# Side-chain substitutions in a minibinder against a YdhG-like domain

The starting design is an 84-residue minibinder that rests two helices and the loop between them against a YdhG-like domain-containing protein from Micrococcales. Its structures and all changes in binding are a computational model's predictions, not observations.

Target: MAGKRSEGADETAVRAYLEQSPPPGQDRYALIRSAVHAQLPPSRVSERLSYKMPTFFVDAKVLLHVGLWEEHLAIYPVPESGTDAALTEDLEPYRKGKGTLHFRYADDWPVELINRIVAAHIARRS

Starting design: MNKKLIKLLKKAYKELKKEGKVDEVFEGIFNDIISYLKNPKKPLSYPSDVLYSKKSGVIENIKSLLEELLPKHYAKILKVFDSQ

Modelled complex:
Amino acid sequence: MAGKRSEGADETAVRAYLEQSPPPGQDRYALIRSAVHAQLPPSRVSERLSYKMPTFFVDAKVLLHVGLWEEHLAIYPVPESGTDAALTEDLEPYRKGKGTLHFRYADDWPVELINRIVAAHIARRS
Amino acid sequence: MNKKLIKLLKKAYKELKKEGKVDEVFEGIFNDIISYLKNPKKPLSYPSDVLYSKKSGVIENIKSLLEELLPKHYAKILKVFDSQ
Repeated sequence: MAGKRSEGADETAVRAYLEQSPPPGQDRYALIRSAVHAQLPPSRVSERLSYKMPTFFVDAKVLLHVGLWEEHLAIYPVPESGTDAALTEDLEPYRKGKGTLHFRYADDWPVELINRIVAAHIARRS
Repeated sequence: MNKKLIKLLKKAYKELKKEGKVDEVFEGIFNDIISYLKNPKKPLSYPSDVLYSKKSGVIENIKSLLEELLPKHYAKILKVFDSQ
């Protein structure tokens, strides 16, 4: 079943990770998944655990990692801005350290900013 | 004291970096591991959440991450970990 999307060990492991995570993290992860699938055909996207956390892959290469922690969702790495010139500045409130974005469950979900993060990571692939 | 382990880890890291096998996330996790081993009480900045996974202890998480990051060196790394 190489190359076909079916429920296998990788998908089972991601689901198990999500089920052990805080419910608001599960909801936000689903929104990230939706943002990825809105911008990429499903046949190019896969998910598995890498570095002990869910990781989206495009054409078998890392797109981004998503960690679901006790009080926040984290995205790794911070995307390069590319043609979205304001992205780096707009991400500054969410930066932790050099390459991490934190989105606290207590805060509103920044839907458009998430879409821009995903788009910037995808554009780096082109 | 983790001096021997840190020296071993840094040597392995340099080898992988010369081979072009170190990306930004790899580097961040590695630096957090080194920082923890030097001073477990110091706050970490990237990506510290990975070390503090709610399902496992920090040392268990570090060993698991090192197996993924440094697979060729992992057996030697474990030996140094377990010697104390």

The binder's second and third helices gather V25, I29, L65, E68 and L69 around target Y51, a loop residue. Binder V25 also reaches target H65, Y76 and P77. From the connecting loop, binder D49 hydrogen-bonds to target W69, H72 and H102. Each mutant is compared with the working design, the best so far.

## E24→R/F26→Y/I29→M

In the second helix, binder E24 grazes target P77 and G99, while F26 brushes target Y51 and I29 lies against it. Predicted affinity after these substitutions is greatly reduced. The mutant cannot be placed reliably. Larger side chains may crowd target Y51, but no single substitution can be blamed.

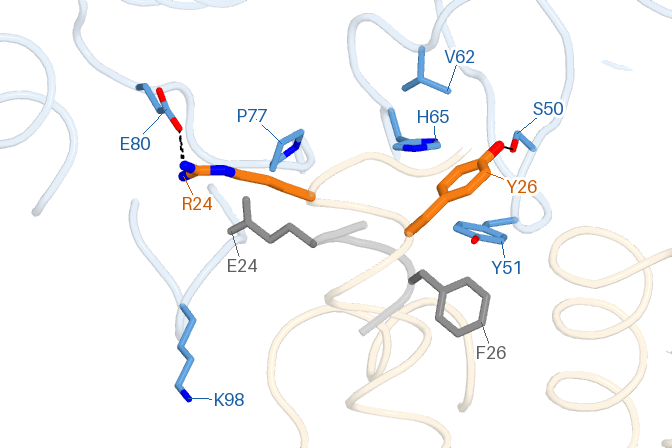
Binder E24→R/F26→Y near target Y51, P77 and K98, with old side chains gray, new ones orange and target residues blue. In every panel, a dashed line is a polar contact in that particular model; the text goes by what most predictions agree on, which may be fewer bonds.

## L16→V/Y46→E/D49→E

Binder L16, in the first helix, lies off the interface; in the loop, Y46 rests on target G99 and D49 bonds to target W69, H72 and H102. The computed verdict is improved binding, and this mutant becomes the working design. Binder E46 now meets target G97, while E49 trades the hydrogen bond to target W69 for one to Y76. Glutamate's extra reach may help, although the credit cannot be divided.

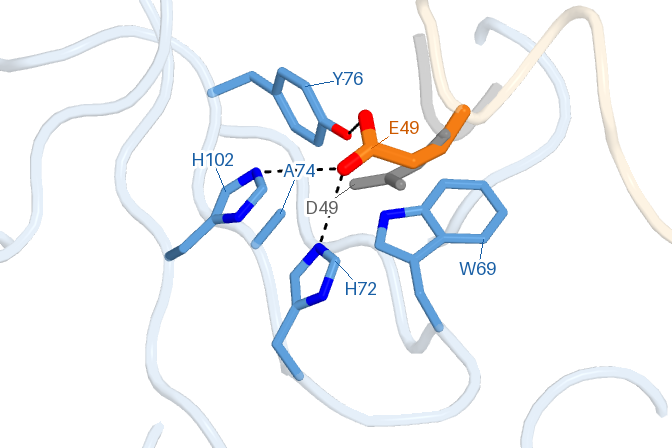
Binder D49→E among target W69, H72, Y76 and H102.

## I29→T/E46→H/E68→S

Binder I29 contacts target Y51, E46 touches target G97, and E68, in the third helix, hydrogen-bonds to target S50 and the Y51 backbone. This mutant is modelled as a severely compromised binder. Its placement is uncertain. Threonine offers less nonpolar surface, and serine is probably too short to replace glutamate's bonds.

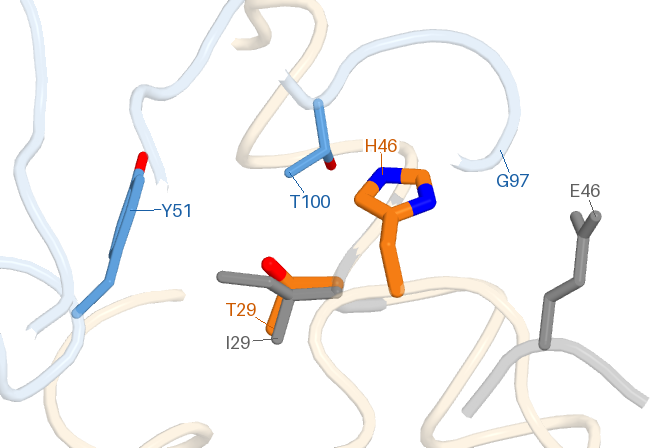
Binder E46→H/I29→T laid onto the earlier design's pose, near target Y51, G97 and T100.

## E24→I

Binder E24 only skims target P77. With isoleucine, predicted affinity is neither gained nor lost, and the working design stands. The new side chain sits more fully against target P77, but this peripheral contact apparently adds little.

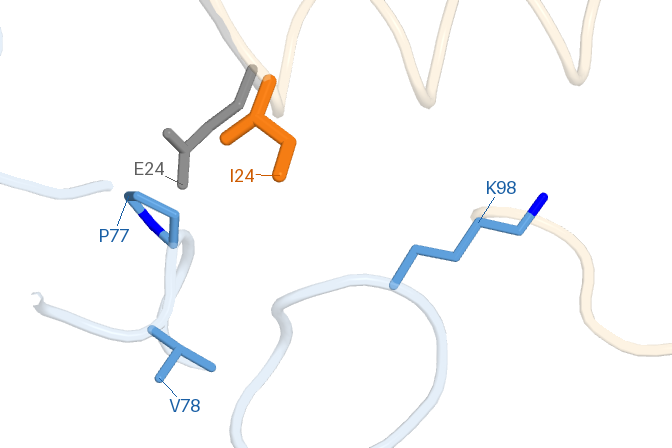
Binder E24→I beside target P77, V78 and K98.

## D23→S/E24→P/V50→I

Binder D23 and E24 lightly touch target Y51 and P77 respectively, and loop residue V50 contacts target K52, M53 and W69. Expected affinity is reduced. Binder S23 and P24 lose contact, I50 exchanges target K52 for Y76, and E49 gains a bond to target W69. These shifts do not clearly explain the decline, though proline may disturb the second helix.

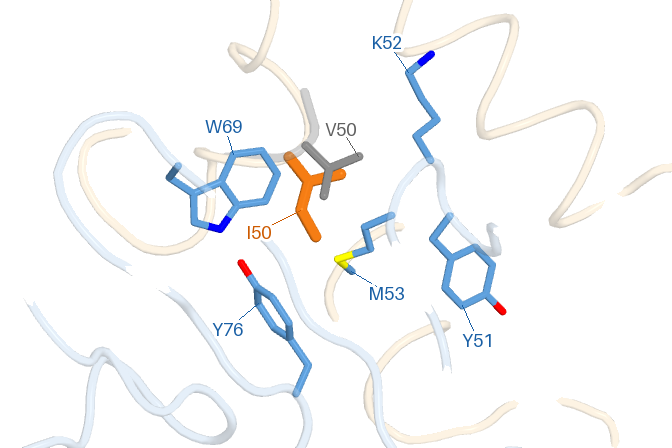
Binder V50→I with target K52, M53, W69 and Y76.

## L69→M

Binder L69, in the third helix, lies against target Y51. The prediction for methionine is improved binding, and it joins the working design. The contact partner is unchanged, so the likely gain is in fit: a flexible, unbranched thioether can settle closely against an aromatic ring.

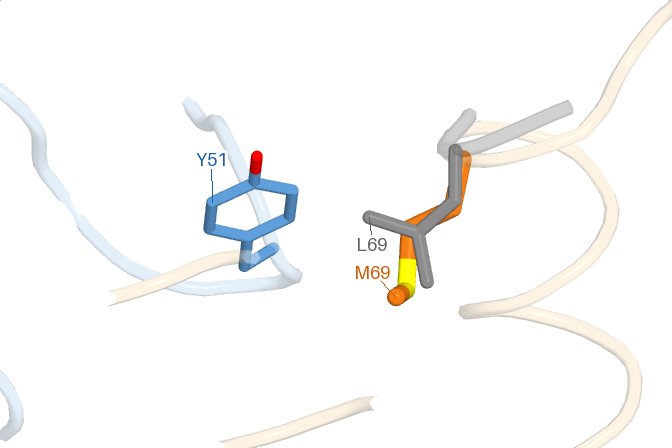
Binder L69→M against target Y51.

## N61→S

Binder N61, also in the third helix, has marginal contact with target K52. The mutant is predicted to be about equivalent to the working design and is not kept. Serine grazes the same lysine, while binder E24 slips off target P77. Neither contact seems to matter much.

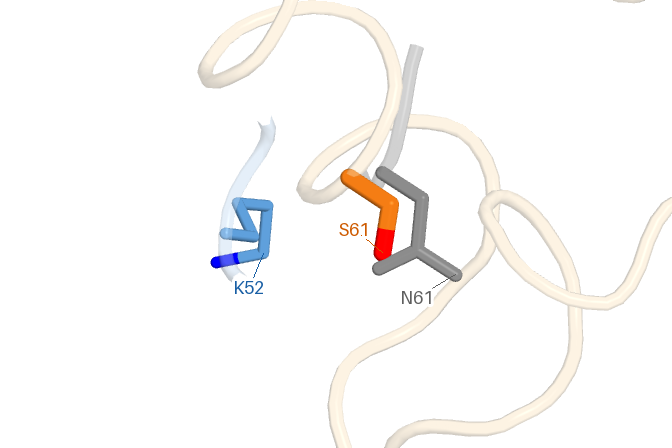
Binder N61→S near target K52.

## V50→L/K55→Q/E68→H

Binder V50 contacts target M53 and W69, loop residue K55 brushes target Q20, and E68 bonds to target S50 and Y51. Much computed affinity is lost. Binder H68 keeps the backbone bond to target Y51 but not the bond to S50, L50 leaves target M53, and Q55 touches nothing. At target K52, a new bond from binder S64 accompanies the loss of L65's contact. The missing bond to target S50 is one plausible cause.

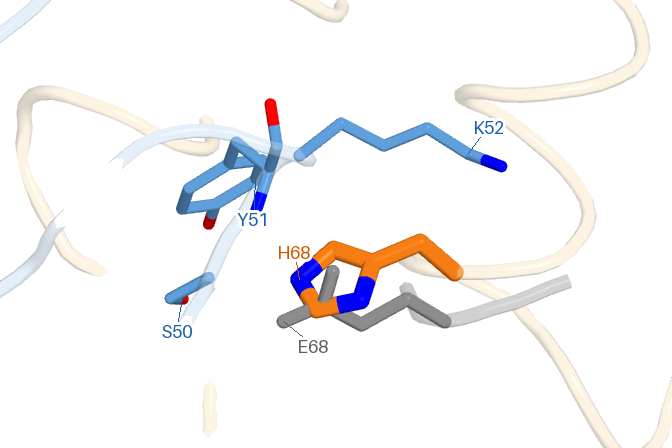
Binder E68→H with target S50, Y51 and K52.

## F26→N

Binder F26 now rests against target Y51. Predicted affinity after this substitution falls sharply. Asparagine still touches the tyrosine and even hydrogen-bonds to it, which suggests that a polar bond cannot replace phenylalanine's broad, nonpolar ring.

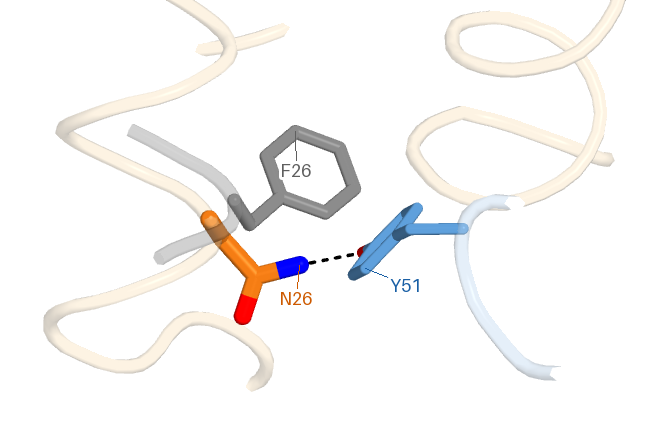
Binder F26→N beside target Y51.

## E46→W/E49→S/N61→V

Binder E46 skims target K96 and G97, E49 bonds to target H72, Y76 and H102, and N61 grazes target K52. The modelled verdict is worsened binding. Binder W46 loses contact, V61 remains marginal, and S49 merely brushes target W69. Losing the carboxylate's hydrogen bonds at position 49 is the likeliest cost.

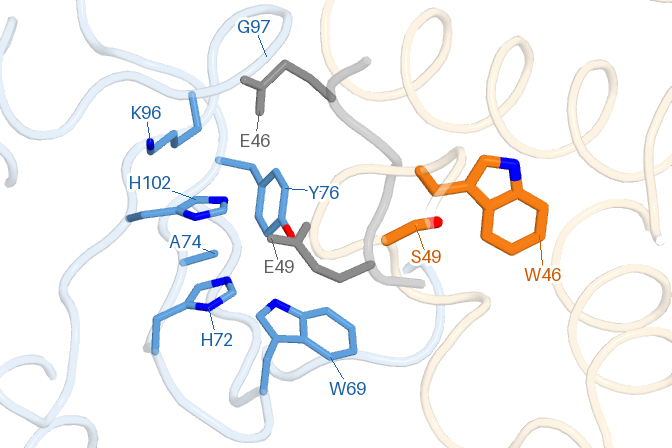
Binder E49→S/E46→W near target W69, H72, Y76, K96 and H102.

## D23→S/K54→Y/E68→R

Binder D23 lightly touches target Y51, loop residue K54 has no lasting partner, and E68 bonds to target S50 and Y51. This mutant is predicted to be a much poorer binder. No dependable arrangement emerges. Arginine's side chain donates hydrogen bonds where glutamate accepts them, and its positive charge may be unwelcome near target K52.

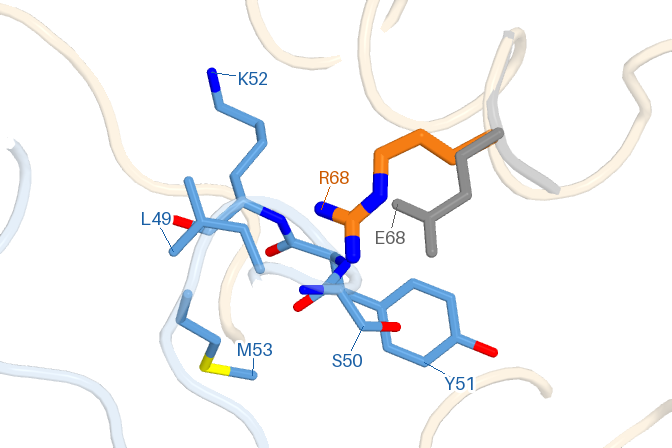
Binder E68→R laid onto the earlier design's pose, beside target S50, Y51 and K52.

## N2→Y/D32→S/L51→I

Binder N2 near the amino terminus, D32 in the second helix and L51 in the loop all lack persistent target contact. Together the substitutions bring a gain in predicted affinity, and all enter the working design. The new residues also stay off the target, but binder P47 and V50 settle against target Y76 while E24 leaves P77. The effect seems indirect, perhaps a reseating of the loop.

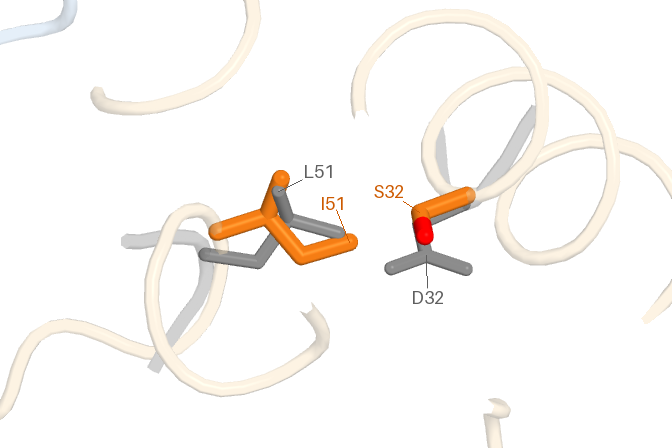
Binder D32→S/L51→I, with no target residue close enough to draw.

## D23→H/E46→G/E68→H

Binder D23 brushes target Y51, E46 now lies against target K96 and T100, and E68 retains its bonds to target S50 and Y51. Computed affinity is greatly reduced. The mutant finds no trustworthy position. Replacing binder E68 again accompanies a large loss, although glycine may also loosen the loop.

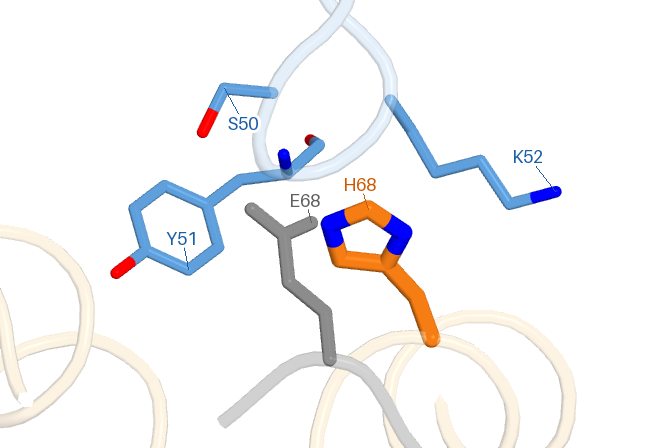
Binder E68→H near target S50, Y51 and K52.

## P47→A/E49→D/S56→G

In the binder's loop, P47 rests on target Y76, E49 bonds to target Y76 and H102, and S56 has no partner. Predicted binding holds steady, and the working design is retained. Binder A47 loses contact, but D49 bonds to target H72, E46 moves from target K96 to the K98 backbone, and V50 gains target W69. Either acid seems workable at position 49 when the loop can adjust.

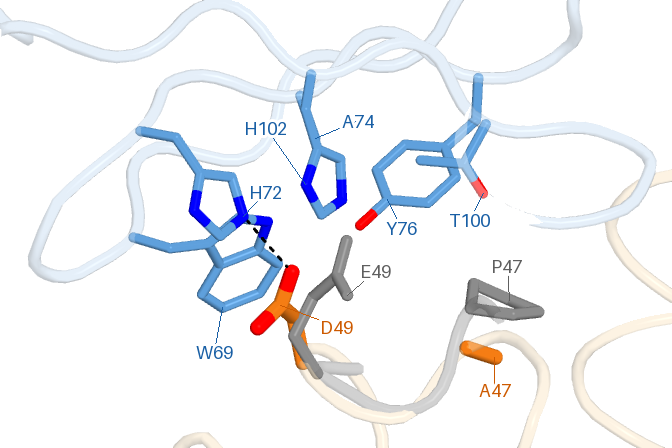
Binder E49→D/P47→A near target W69, H72, Y76 and H102.

## F26→I

Binder F26 lies against target Y51. The isoleucine mutant is modelled as a compromised binder. The contact persists and binder N61 gains a bond to target K52, but binder V25 leaves target Y51 and V50 leaves Y76. Nonpolar character alone appears insufficient; the ring's shape may also position neighbouring residues.

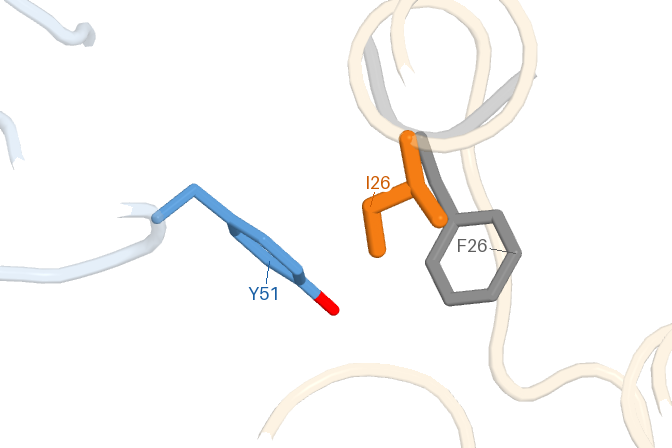
Binder F26→I against target Y51.

## I29→L/E46→H/M69→Y

Binder I29 and M69 both contact target Y51, and E46 meets target K96 and T100. A large share of expected affinity is lost. The complex cannot be modelled with confidence. Altered shapes around target Y51 could be responsible, as could removing the acid beside target K96.

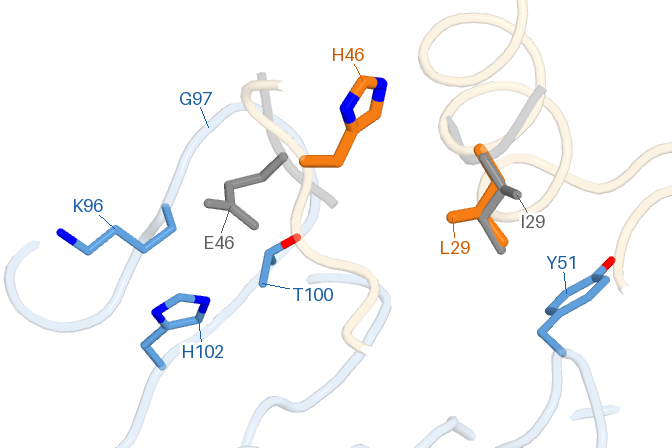
Binder E46→H/I29→L laid onto the earlier design's pose, near target Y51, K96 and T100.

## E24→Q/E49→Q/K55→P

Binder E24 skims target P77, K98 and G99, E49 bonds to target Y76 and H102, and K55 brushes target Q20. Predicted affinity after these substitutions is reduced. Binder Q24 and P55 remain peripheral, Q49 bonds to target W69 instead, and V50 leaves target Y76. Since glutamine matches glutamate in length, the missing charge may matter, though proline could also strain the loop.

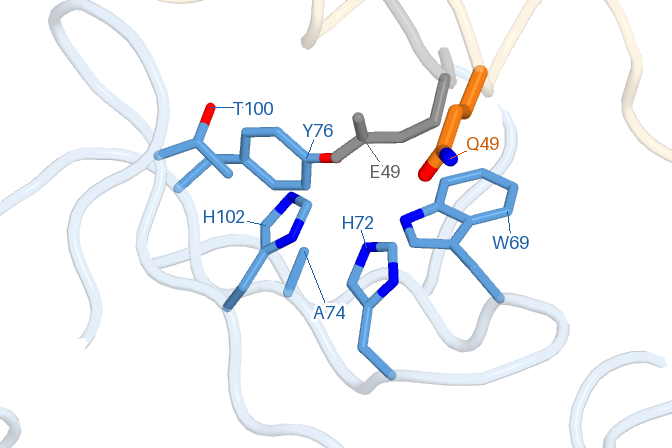
Binder E49→Q among target W69, H72, Y76 and H102.

## F26→Y/P47→K/K55→I

Binder F26 contacts target Y51, P47 rests on target Y76, and K55 grazes target Q20. The computed verdict is much worse binding. The binder shifts: Y26 still meets target Y51, I29 gains target M53 and Y76, and S32 gains W69. However, binder K47 and I55 make no contact, E46 leaves target K96, and E49 loses target W69 and its bond to Y76. Either the added hydroxyl or the new lysine could drive this displacement.

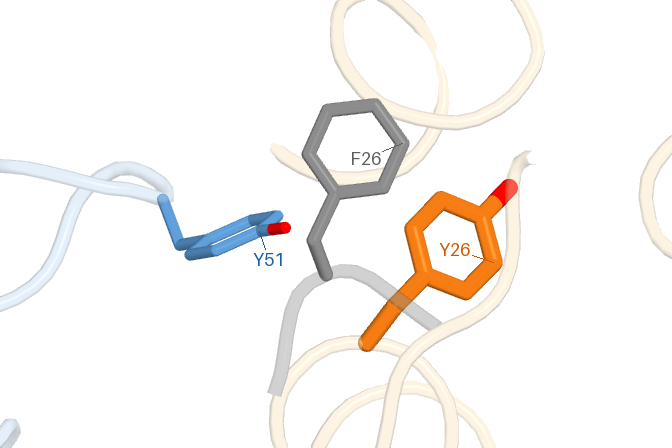
Binder F26→Y beside target Y51.

## E46→K/V50→I/N61→S

Binder E46 lies against target K96 and T100, V50 against Y76, and N61 against K52. This mutant is predicted to be a severely compromised binder. It moves, and none of the new side chains holds a contact. Binder G28 and I29 find new partners, but P47 and E49 lose their hold on target Y76. Since N61→S alone is tolerated, suspicion falls on the loop, particularly the positive charge introduced near target K96.

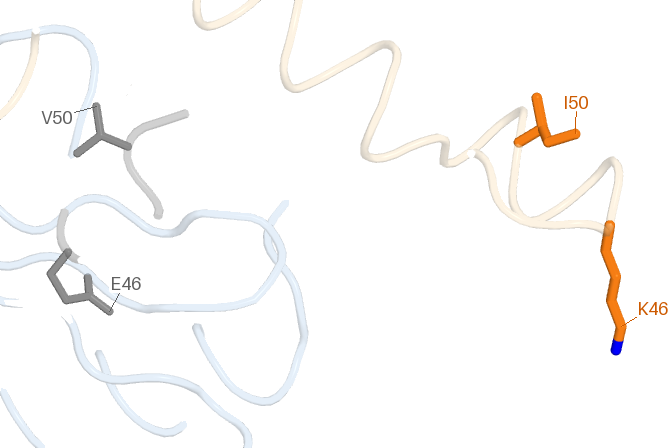
Binder V50→I/E46→K, with the old binder laid onto the new pose and no target residue close enough to draw.

## What the predictions favor

The best design carries N2→Y/L16→V/D32→S/Y46→E/D49→E/L51→I/L69→M. It has a confidently modelled interface and is predicted to bind far better than the starting design.

Final design: MYKKLIKLLKKAYKEVKKEGKVDEVFEGIFNSIISYLKNPKKPLSEPSEVIYSKKSGVIENIKSLLEEMLPKHYAKILKVFDSQ

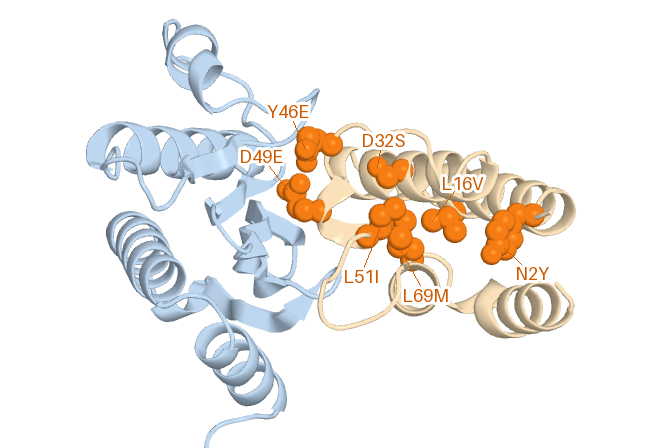
The final complex, with the target pale blue, the binder pale orange and side chains that differ from the start as orange spheres.

The predictions favor a close, nonpolar enclosure of target Y51 by binder V25, F26, I29, L65 and M69. The clearest evidence supports phenylalanine at 26 and methionine at 69, both tested by single substitutions. Binder E68 adds hydrogen bonds to target S50 and the Y51 backbone. Every mutant replacing E68 or I29 fares far worse in the model, though always alongside other changes.

In the binder's loop, the predictions favor an acid at 49 facing target H72, Y76 and H102, glutamate at 46 near target K96, and compact nonpolar residues at 47 and 50. Binder positions 24 and 61 tolerate some variation. The changes to avoid are loss of the ring or added polarity at 26, removal of the carboxylates at 49 and 68, and, more tentatively, positive charge at 46 or 47 and larger side chains at 50.